The target was a thioredoxin domain-containing protein.

Target sequence: MIYLFGADWCANCKLVKPMLANVDYKYIDVDSDEGIALTAKYAIRGLPTMINVETTDRFTGVPKNVAELKQKMGI

Starting antibody Fv, numbered sequentially along each chain: VH: QVQLVQSGAEVKKPGASVKVSCKASGYNTDYAVFSWVRQAPGQGIEWMGWIKLSKGKTNYAQKVQGRVTMTTDRSTSTAYMDLRSLRSDDTAVYYCARSYLFEVGGKFYLTAFDVWGQGTTVTVSS VL: DVVMTQSPLSLPVTLGQPASISCRSSQSQLFSDGSITVNWFQQRPGQSPRRLIYKESYRSSGVPDRFSGSGSGTDFTLKISRVEAEDVGFYYCMQSFRSPATFGGGTKVEIK

In silico complex, binder last:
């Protein structure tokens, strides 16, 4: 399971969503109450941030391509 | 449960200083950011600045620049706001609020304000 | 600085009737799409502020659905569909996207 931390005001977050088209992920809105709690739990400082909650692999920013995304996230 | 607990009320004379504390509990505070605001009697809310718990880095509102110092104690998850050279118009309730600071493309965005301390009344009178 | 202007300053309402509070920002361009995001806070008598609405229209956890927010550009609105006695207090809009964070002047809601 991949968590994608983002925000509506985060333009780079929109670039990452198409790269996850064939990946099961949960979008975490950092402005929501759930997103605030998860931001604290996972120590999120930059957006977008992806975390594989099973392997702890993480990546902040926009990957170069889908291949880099999959390698960095262990998928 | 997430809580911000502030120090008690203060009565001060003009020219003195006041130091208000804000202790956080119930969440991971490693990257905690605390905003400080104040509310004068019958007035709106004024933002004074923020401080990062882990590094002590600050950003002060221009209106209080030079008179305010914010500090932290990481071991107790506590933020402090010290306001010097008090004037009667500094009479207010002072609040701390949970904030987060996110970096996107080299810019920083202050968010949350979802949990507030109970407030600390500071009265400045001669 | 982004100035947040609220109206009215005082809003006497009848129990069970709707209430509407306006907030206008002095600037609309805070990020690439040209929008400001606005939060709304409730301050009951003798209490600290409580976040009601974030990002203009999303209710915070535990906030009754009689509270709703809307708006875009520079004009934002908080509505209470049917005012209850517990809704008495002050309401503030706020932006923190542009430093310094700034609040509206507040609107006092009271039962007439």
């Amino acid at each position: 399971m991949i968590y994608l931390f983002g925000a509506d005001w985060c333009a780079n977050c929109k670039l990452v969503k198409p790269m996850l088209a064939n990946v099961d992920y949960k979008y975490i809105d950092v402005d929501s109450d759930e997103g605030i709690a998860l931001t604290a739990k996972y120590a999120i400082r930059g957006l977008p941030t992806m975390i594989n909650v099973e392997t702890t692999d993480r990546f902040t920013g926009v990957p170069k391509n889908v291949a880099e995304l999959k390698q960095k996230m262990g998928i | 449960q997430v809580q911000l607990v502030q120090s008690g009320a203060e009565v001060k004379k003009p020219g003195a200083s006041v130091k208000v504390s804000c202790k956080a509990s119930g969440y991971n505070t490693d990257y905690a950011v605390f905003s400080w605001v104040r509310q004068a009697p019958g007035q709106g809310i004024e933002w004074m600045g923020w401080i990062k718990l882990s590094k002590g880095k600050t950003n002060y509102a221009q209106k209080v620049q030079g008179r305010v110092t914010m500090t932290t104690d990481r071991s107790t998850s506590t933020a402090y706001m010290d306001l010097r050279s008090l004037r009667s118009d500094d009479t207010a309730v002072y609040y701390c609020a949970r904030s987060y600071l996110f970096e996107v493309g080299g810019k920083f965005y202050l968010t949350a304000f979802d949990v507030w301390g109970q407030g600390t009344t500071v009265t400045v009178s001669s | 600085d982004v100035v947040m202007t609220q109206s009215p300053l005082s809003l006497p309402v009848t129990l069970g009737q709707p209430a509407s509070i306006s907030c206008r920002s002095s600037q609309s361009q805070l990020f690439s799409d040209g929008s400001i995001t606005v939060n709304w806070f409730q301050q009951r008598p003798g209490q600290s502020p409580r976040r009601l609405i974030y990002k203009e229209s999303y209710r915070s956890s535990g906030v009754p659905d009689r509270f709703s927010g809307s708006g875009s550009g520079t004009d934002f609105t908080l509505k209470i569909s049917r005012v209850e006695a517990e809704d008495v207090g002050f309401y503030y809009c706020m932006q923190s996207f542009r430093s310094p964070a700034t609040f509206g002047g507040g609107t006092k809601v009271e039962i007439k």

All structures and outcomes here came from computation, and none was measured.

With heavy F102Y+Y109I applied, predicted binding fell below that of the starting design, our first baseline. Heavy F102 had nestled among target W9, V30, T39, I44 and L47, while heavy Y109 leaned on W9. A hydroxyl could be costly in that greasy pocket, but the variant could not be placed reliably and neither mutation could be singled out.

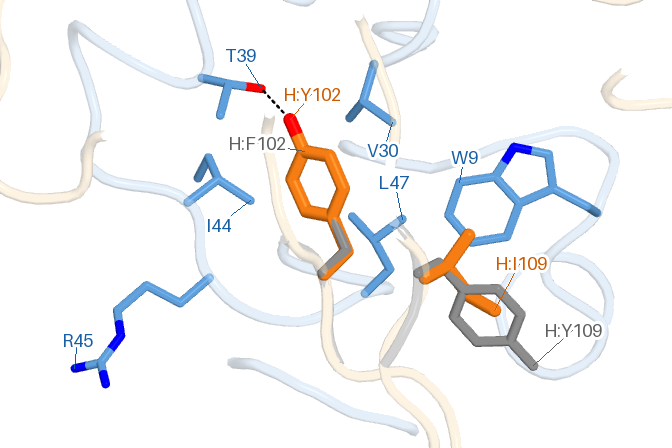
Heavy F102Y+Y109I near target W9, V30, I44 and L47, with old side chains gray, new ones orange and target residues blue. Dashes in these pictures mark polar contacts in a single prediction; a bond that most other predictions lack is treated as absent in the text.

The heavy Y31R variant was predicted to bind less avidly than the baseline. The CDR-H1 tyrosine had rested on target A43 and R45. Arginine gave no dependable pose, though trading an aromatic ring for a positive charge beside R45 was a plausible liability.

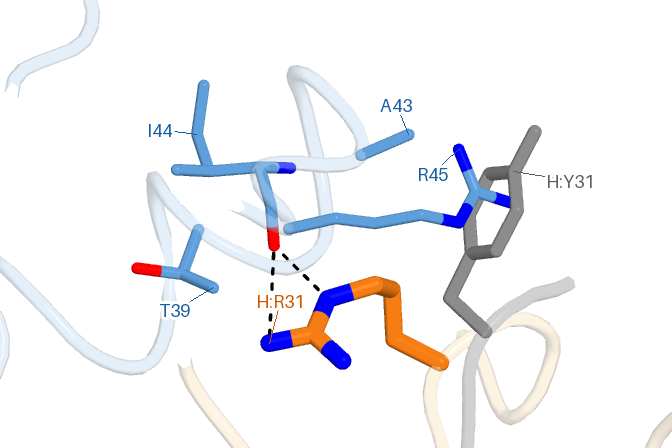
Heavy Y31R beside target A43 and R45.

For heavy S54Y+E103D, the predicted verdict was beneficial, and the pair entered the baseline. Heavy position 54 in CDR-H2 made no lasting target contact with either residue. Heavy D103 in CDR-H3 kept the glutamate's backbone hydrogen bonds to target R45 and L47, and light T37 newly touched target W9. These contacts did not reveal which mutation helped.

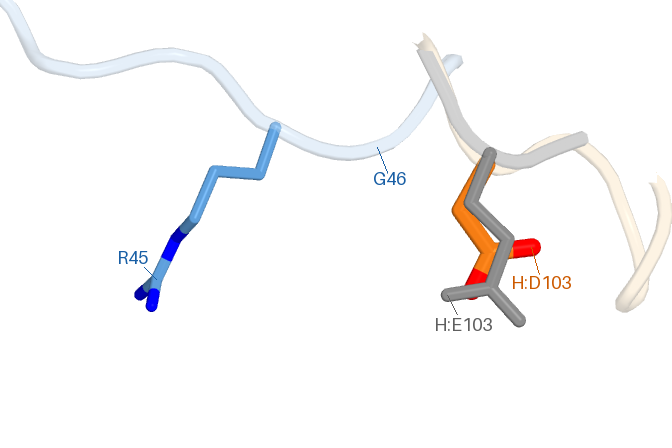
Heavy E103D beside target R45 and G46.

The predicted interface for heavy Y31D was worse than the baseline's. Aspartate still touched target A43 and R45 and even formed a salt bridge to R45. With both charges now having fared poorly here, I inferred that the tyrosine's broad surface was worth more than an ion pair.

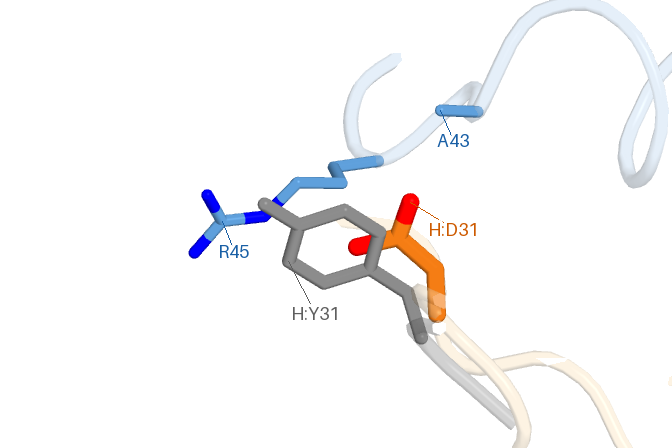
Heavy Y31D beside target A43 and R45.

With heavy N28M + light F97K applied, predicted binding dropped sharply. Heavy N28 had hydrogen-bonded to the backbone of target A40, and light F97 in CDR-L3 had lain against target W9. Methionine lacks the amide, and lysine brought charge toward a hydrophobic contact. Either could have hurt, and no trustworthy pose emerged.

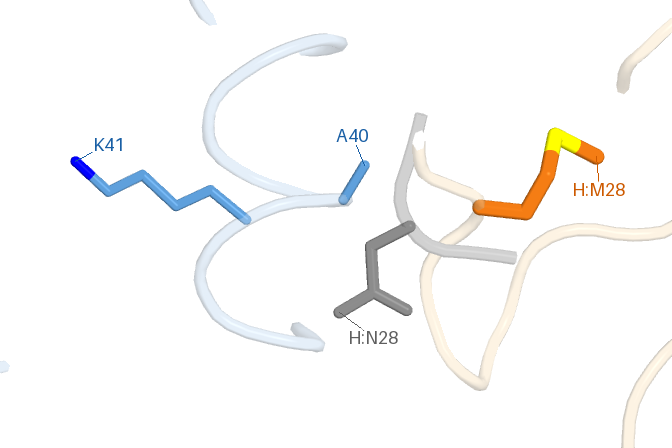
Heavy N28M, laid onto the earlier design's pose, near target A40 and K41.

The heavy T111L + light D33R variant was expected to bind far less avidly than the baseline. Both original residues had touched target W9, and light D33 in CDR-L1 also reached target K14. Leucine might have crowded the tryptophan, or arginine repelled the lysine, but the pose was too uncertain to say.

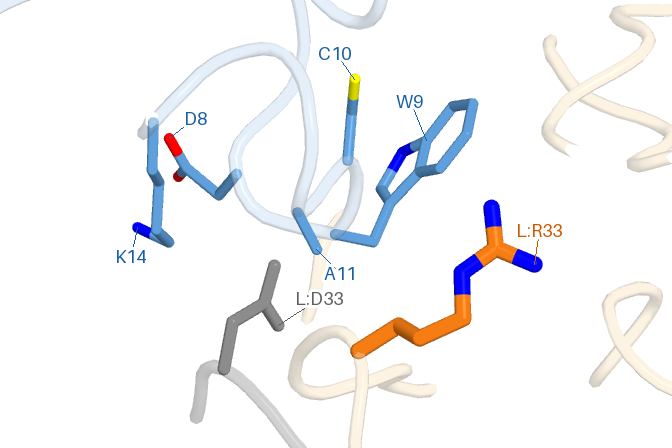
Light D33R, laid onto the earlier design's pose, near target W9, A11 and K14.

For light S61T, the predicted verdict was inconsequential, so serine stayed. Threonine kept this CDR-L2 position's backbone hydrogen bond and packing with target D33 and added a second hydrogen bond, while heavy A112 picked up target I36. Either small hydroxyl residue seemed to serve.

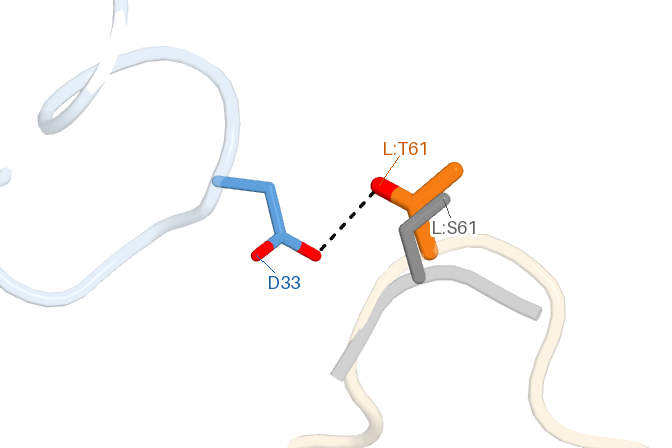
Light S61T beside target D33.

The predicted interface for light F97L was far better than the baseline's, and the mutation was kept. Leucine lay against target W9 just as phenylalanine had, so the contacts alone did not explain the gain. A smaller, still nonpolar side chain may have fitted the indole more comfortably.

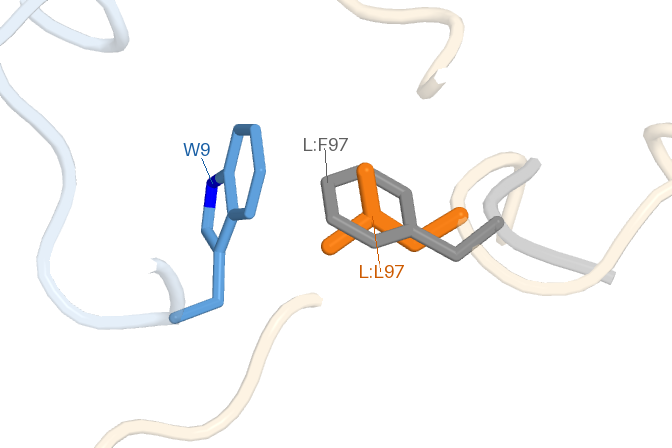
Light F97L against target W9.

With heavy G105I + light K55L applied, predicted binding was greatly reduced, and the pose became unreliable. Heavy G105 had only grazed target N12, whereas light K55 had formed salt bridges to target D8 and D29 and rested on D31. Removing the charge facing that acidic cluster was the obvious suspect, though replacing a loop glycine could also have strained CDR-H3.

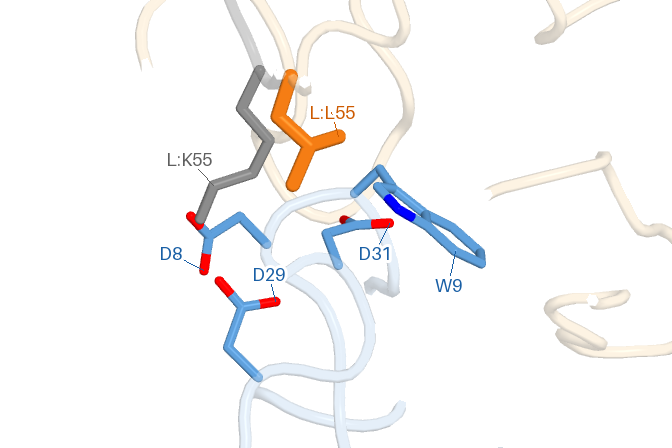
Light K55L, laid onto the earlier design's pose, near target D8, D29 and D31.

The heavy F102W + light Y54N variant was predicted to bind less avidly than the baseline. Tryptophan kept the pocket contacts and added target R45. Asparagine exchanged the framework tyrosine's packing on target D31 and S32 for a hydrogen bond to the D31 backbone. Heavy N28 also lost target A40, and heavy Y100 lost T39, suggesting that one or both mutations had shifted the heavy chain against that helix.

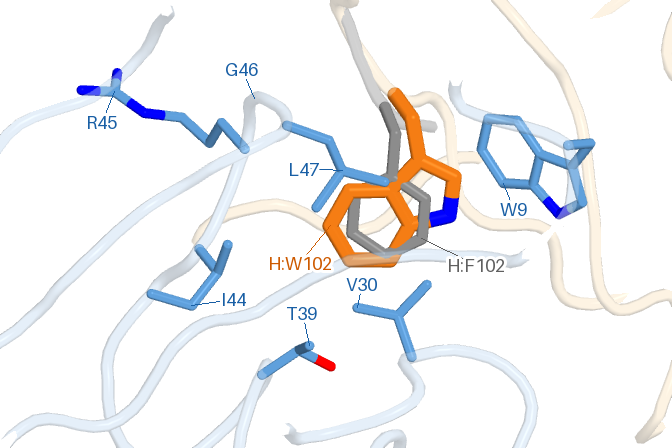
Heavy F102W among target W9, V30, T39, I44, R45 and L47.

For heavy V104A, the predicted verdict was beneficial, and it joined the baseline. Valine had touched target W9, C10 and L47; alanine kept only C10, while heavy A112 gained target I36. Trimming the branched side chain perhaps let CDR-H3 settle better as a whole.

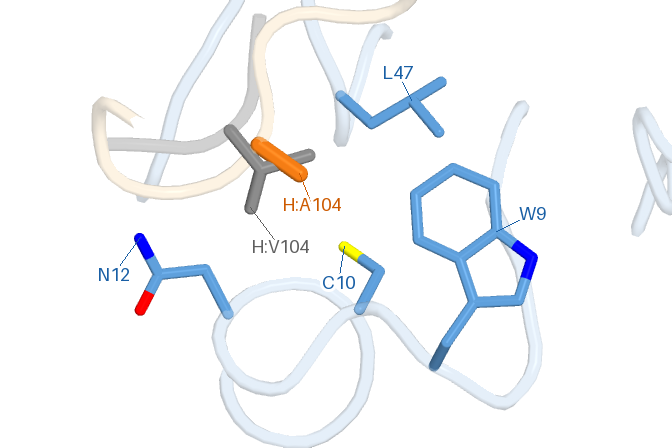
Heavy V104A near target W9, C10 and L47.

The predicted interface for heavy F102L + light D33L was better than the baseline's, and both were carried forward. Heavy L102 held target W9, V30 and I44, gave up T39 and L47, and reached R45, while heavy A104 regained W9. Light D33 had touched target K14 but sat close to the like charge of target D8; leucine instead rested on A11. Relieved repulsion or an easier pocket fit could each have contributed.

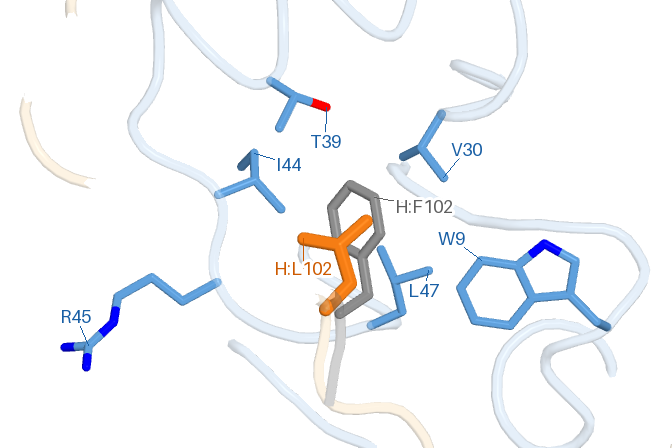
Heavy F102L among target W9, V30, T39, I44, R45 and L47.

With heavy Y27V+L101Y applied, predicted binding fell steeply, leaving no credible pose. Heavy Y27 had covered target A40, and heavy L101 had merely brushed R45. Valine may have been too short to reach the helix, or tyrosine too bulky within CDR-H3.

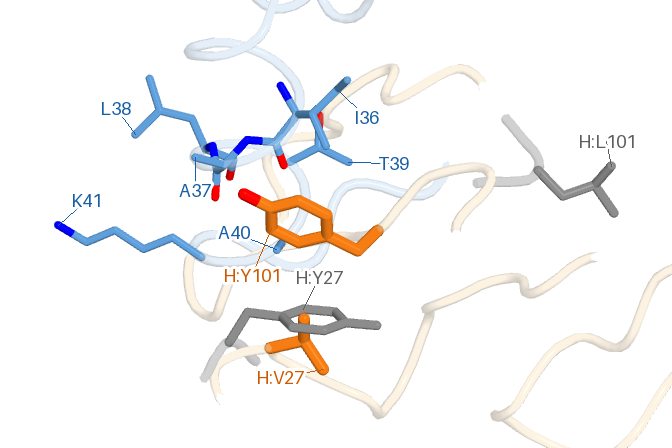
Heavy Y27V+L101Y, laid onto the earlier design's pose, near target I36, T39, A40 and K41.

The light L33F variant was expected to bind less avidly than the baseline. Phenylalanine kept target A11 and added W9 and K14, and heavy L102 gained target L47. The extra contacts did not account for the decline, though a rigid ring may have fitted this edge less well than leucine.

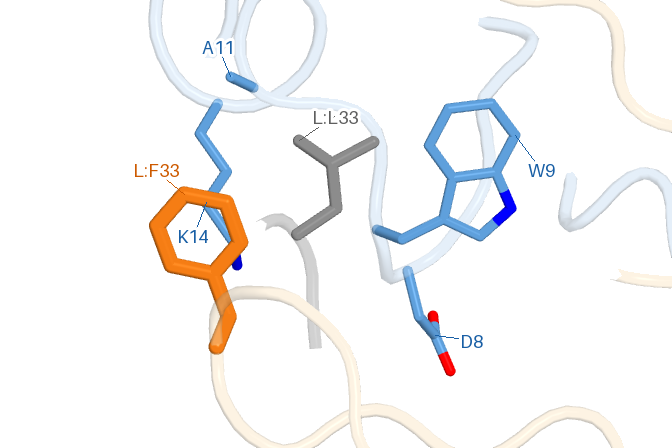
Light L33F near target W9, A11 and K14, with the old binder laid onto the new pose.

For light S60A, the predicted verdict was neutral, and the baseline stood. Both residues only skimmed target D33, so the hydroxyl apparently contributed little. Light L33 lost its contact with target A11 at no evident cost.

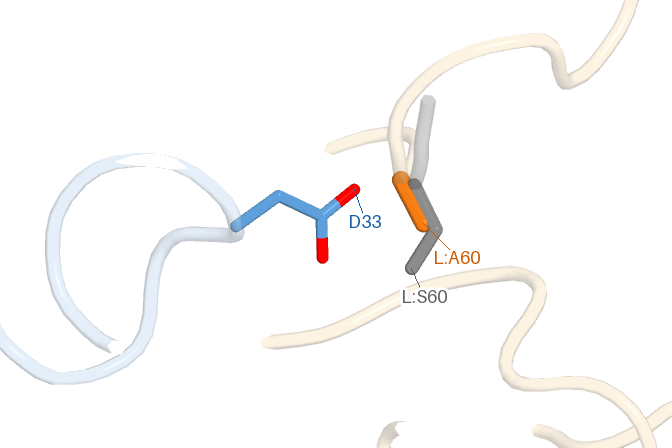
Light S60A beside target D33.

The predicted interface for heavy Y31F+Y109H was worse than the baseline's. Phenylalanine still met target A43 and R45, and histidine still met W9, but heavy L102 exchanged W9 for L47. The missing hydroxyl at heavy 31 or the smaller, more polar ring at heavy 109 might have been responsible.

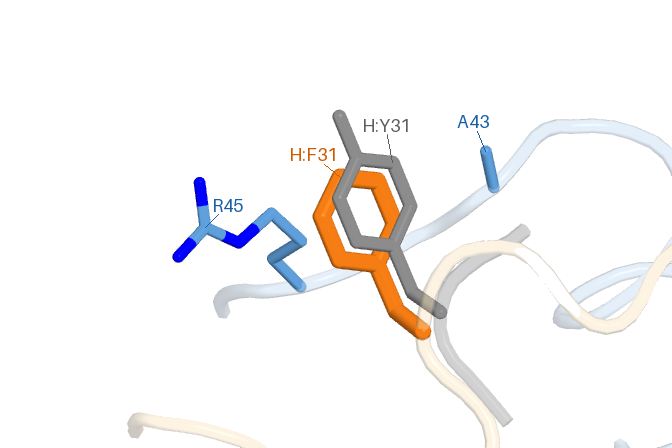
Heavy Y31F beside target A43 and R45.

With heavy N28R applied, predicted binding was much weaker. Arginine lost the hydrogen bond to the target A40 backbone and found no stable partner. Further off, heavy A104 left target C10 and heavy T111 left W9, although heavy D114 also moved away from the like charge of target D33. Consistent with the methionine round, the short amide appeared to help position the whole heavy chain.

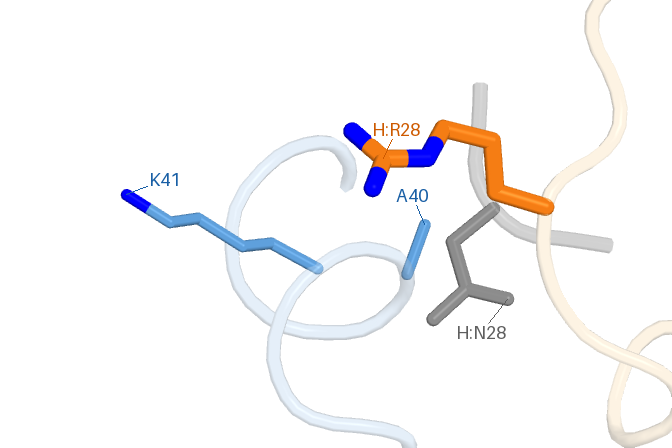
Heavy N28R near target A40 and K41.

The best design carried heavy S54Y+F102L+E103D+V104A and light D33L+F97L. It was predicted to bind far better than the start, with a confidently modelled interface.

Final sequence: VH: QVQLVQSGAEVKKPGASVKVSCKASGYNTDYAVFSWVRQAPGQGIEWMGWIKLYKGKTNYAQKVQGRVTMTTDRSTSTAYMDLRSLRSDDTAVYYCARSYLLDAGGKFYLTAFDVWGQGTTVTVSS VL: DVVMTQSPLSLPVTLGQPASISCRSSQSQLFSLGSITVNWFQQRPGQSPRRLIYKESYRSSGVPDRFSGSGSGTDFTLKISRVEAEDVGFYYCMQSLRSPATFGGGTKVEIK

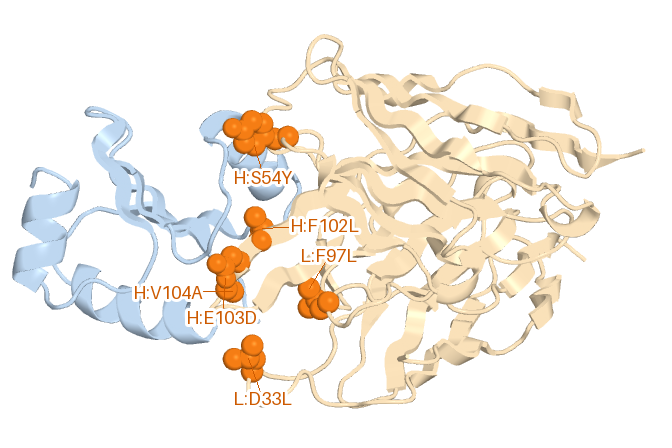
The whole final complex, with the target pale blue, the binder pale orange and side chains that differ from the start as orange spheres.

Taken together, the predictions favored surrounding target W9 with modest nonpolar side chains. Leucine at light 97 and alanine at heavy 104 were the clearest preferences, each established alone, and they shared the tryptophan with heavy Y109 and T111. Leucine also suited light 33 and the target V30/I44 pocket at heavy 102, although those two arrived together. Larger rings at these two positions added contacts without a predicted benefit.

Around that core, the favored design paired the backbone of heavy D103 with target R45 and L47, and laid heavy Y31 on target A43 and R45. It covered the target helix from I36 to A40 with heavy Y27, Y100 and A112, with the amide of heavy N28 holding the A40 backbone. The target's acidic patch was met by positive charge, light K55 at D8 and D29 and light R51 at D33, with light Y54 over D31 and S32 and a small hydroxyl residue at light 61.

The predictions argued against charge at heavy 31, long side chains at heavy 28 and extra bulk beside target W9, and more tentatively against removing light K55. Throughout, they favored a comfortable fit over additional contacts.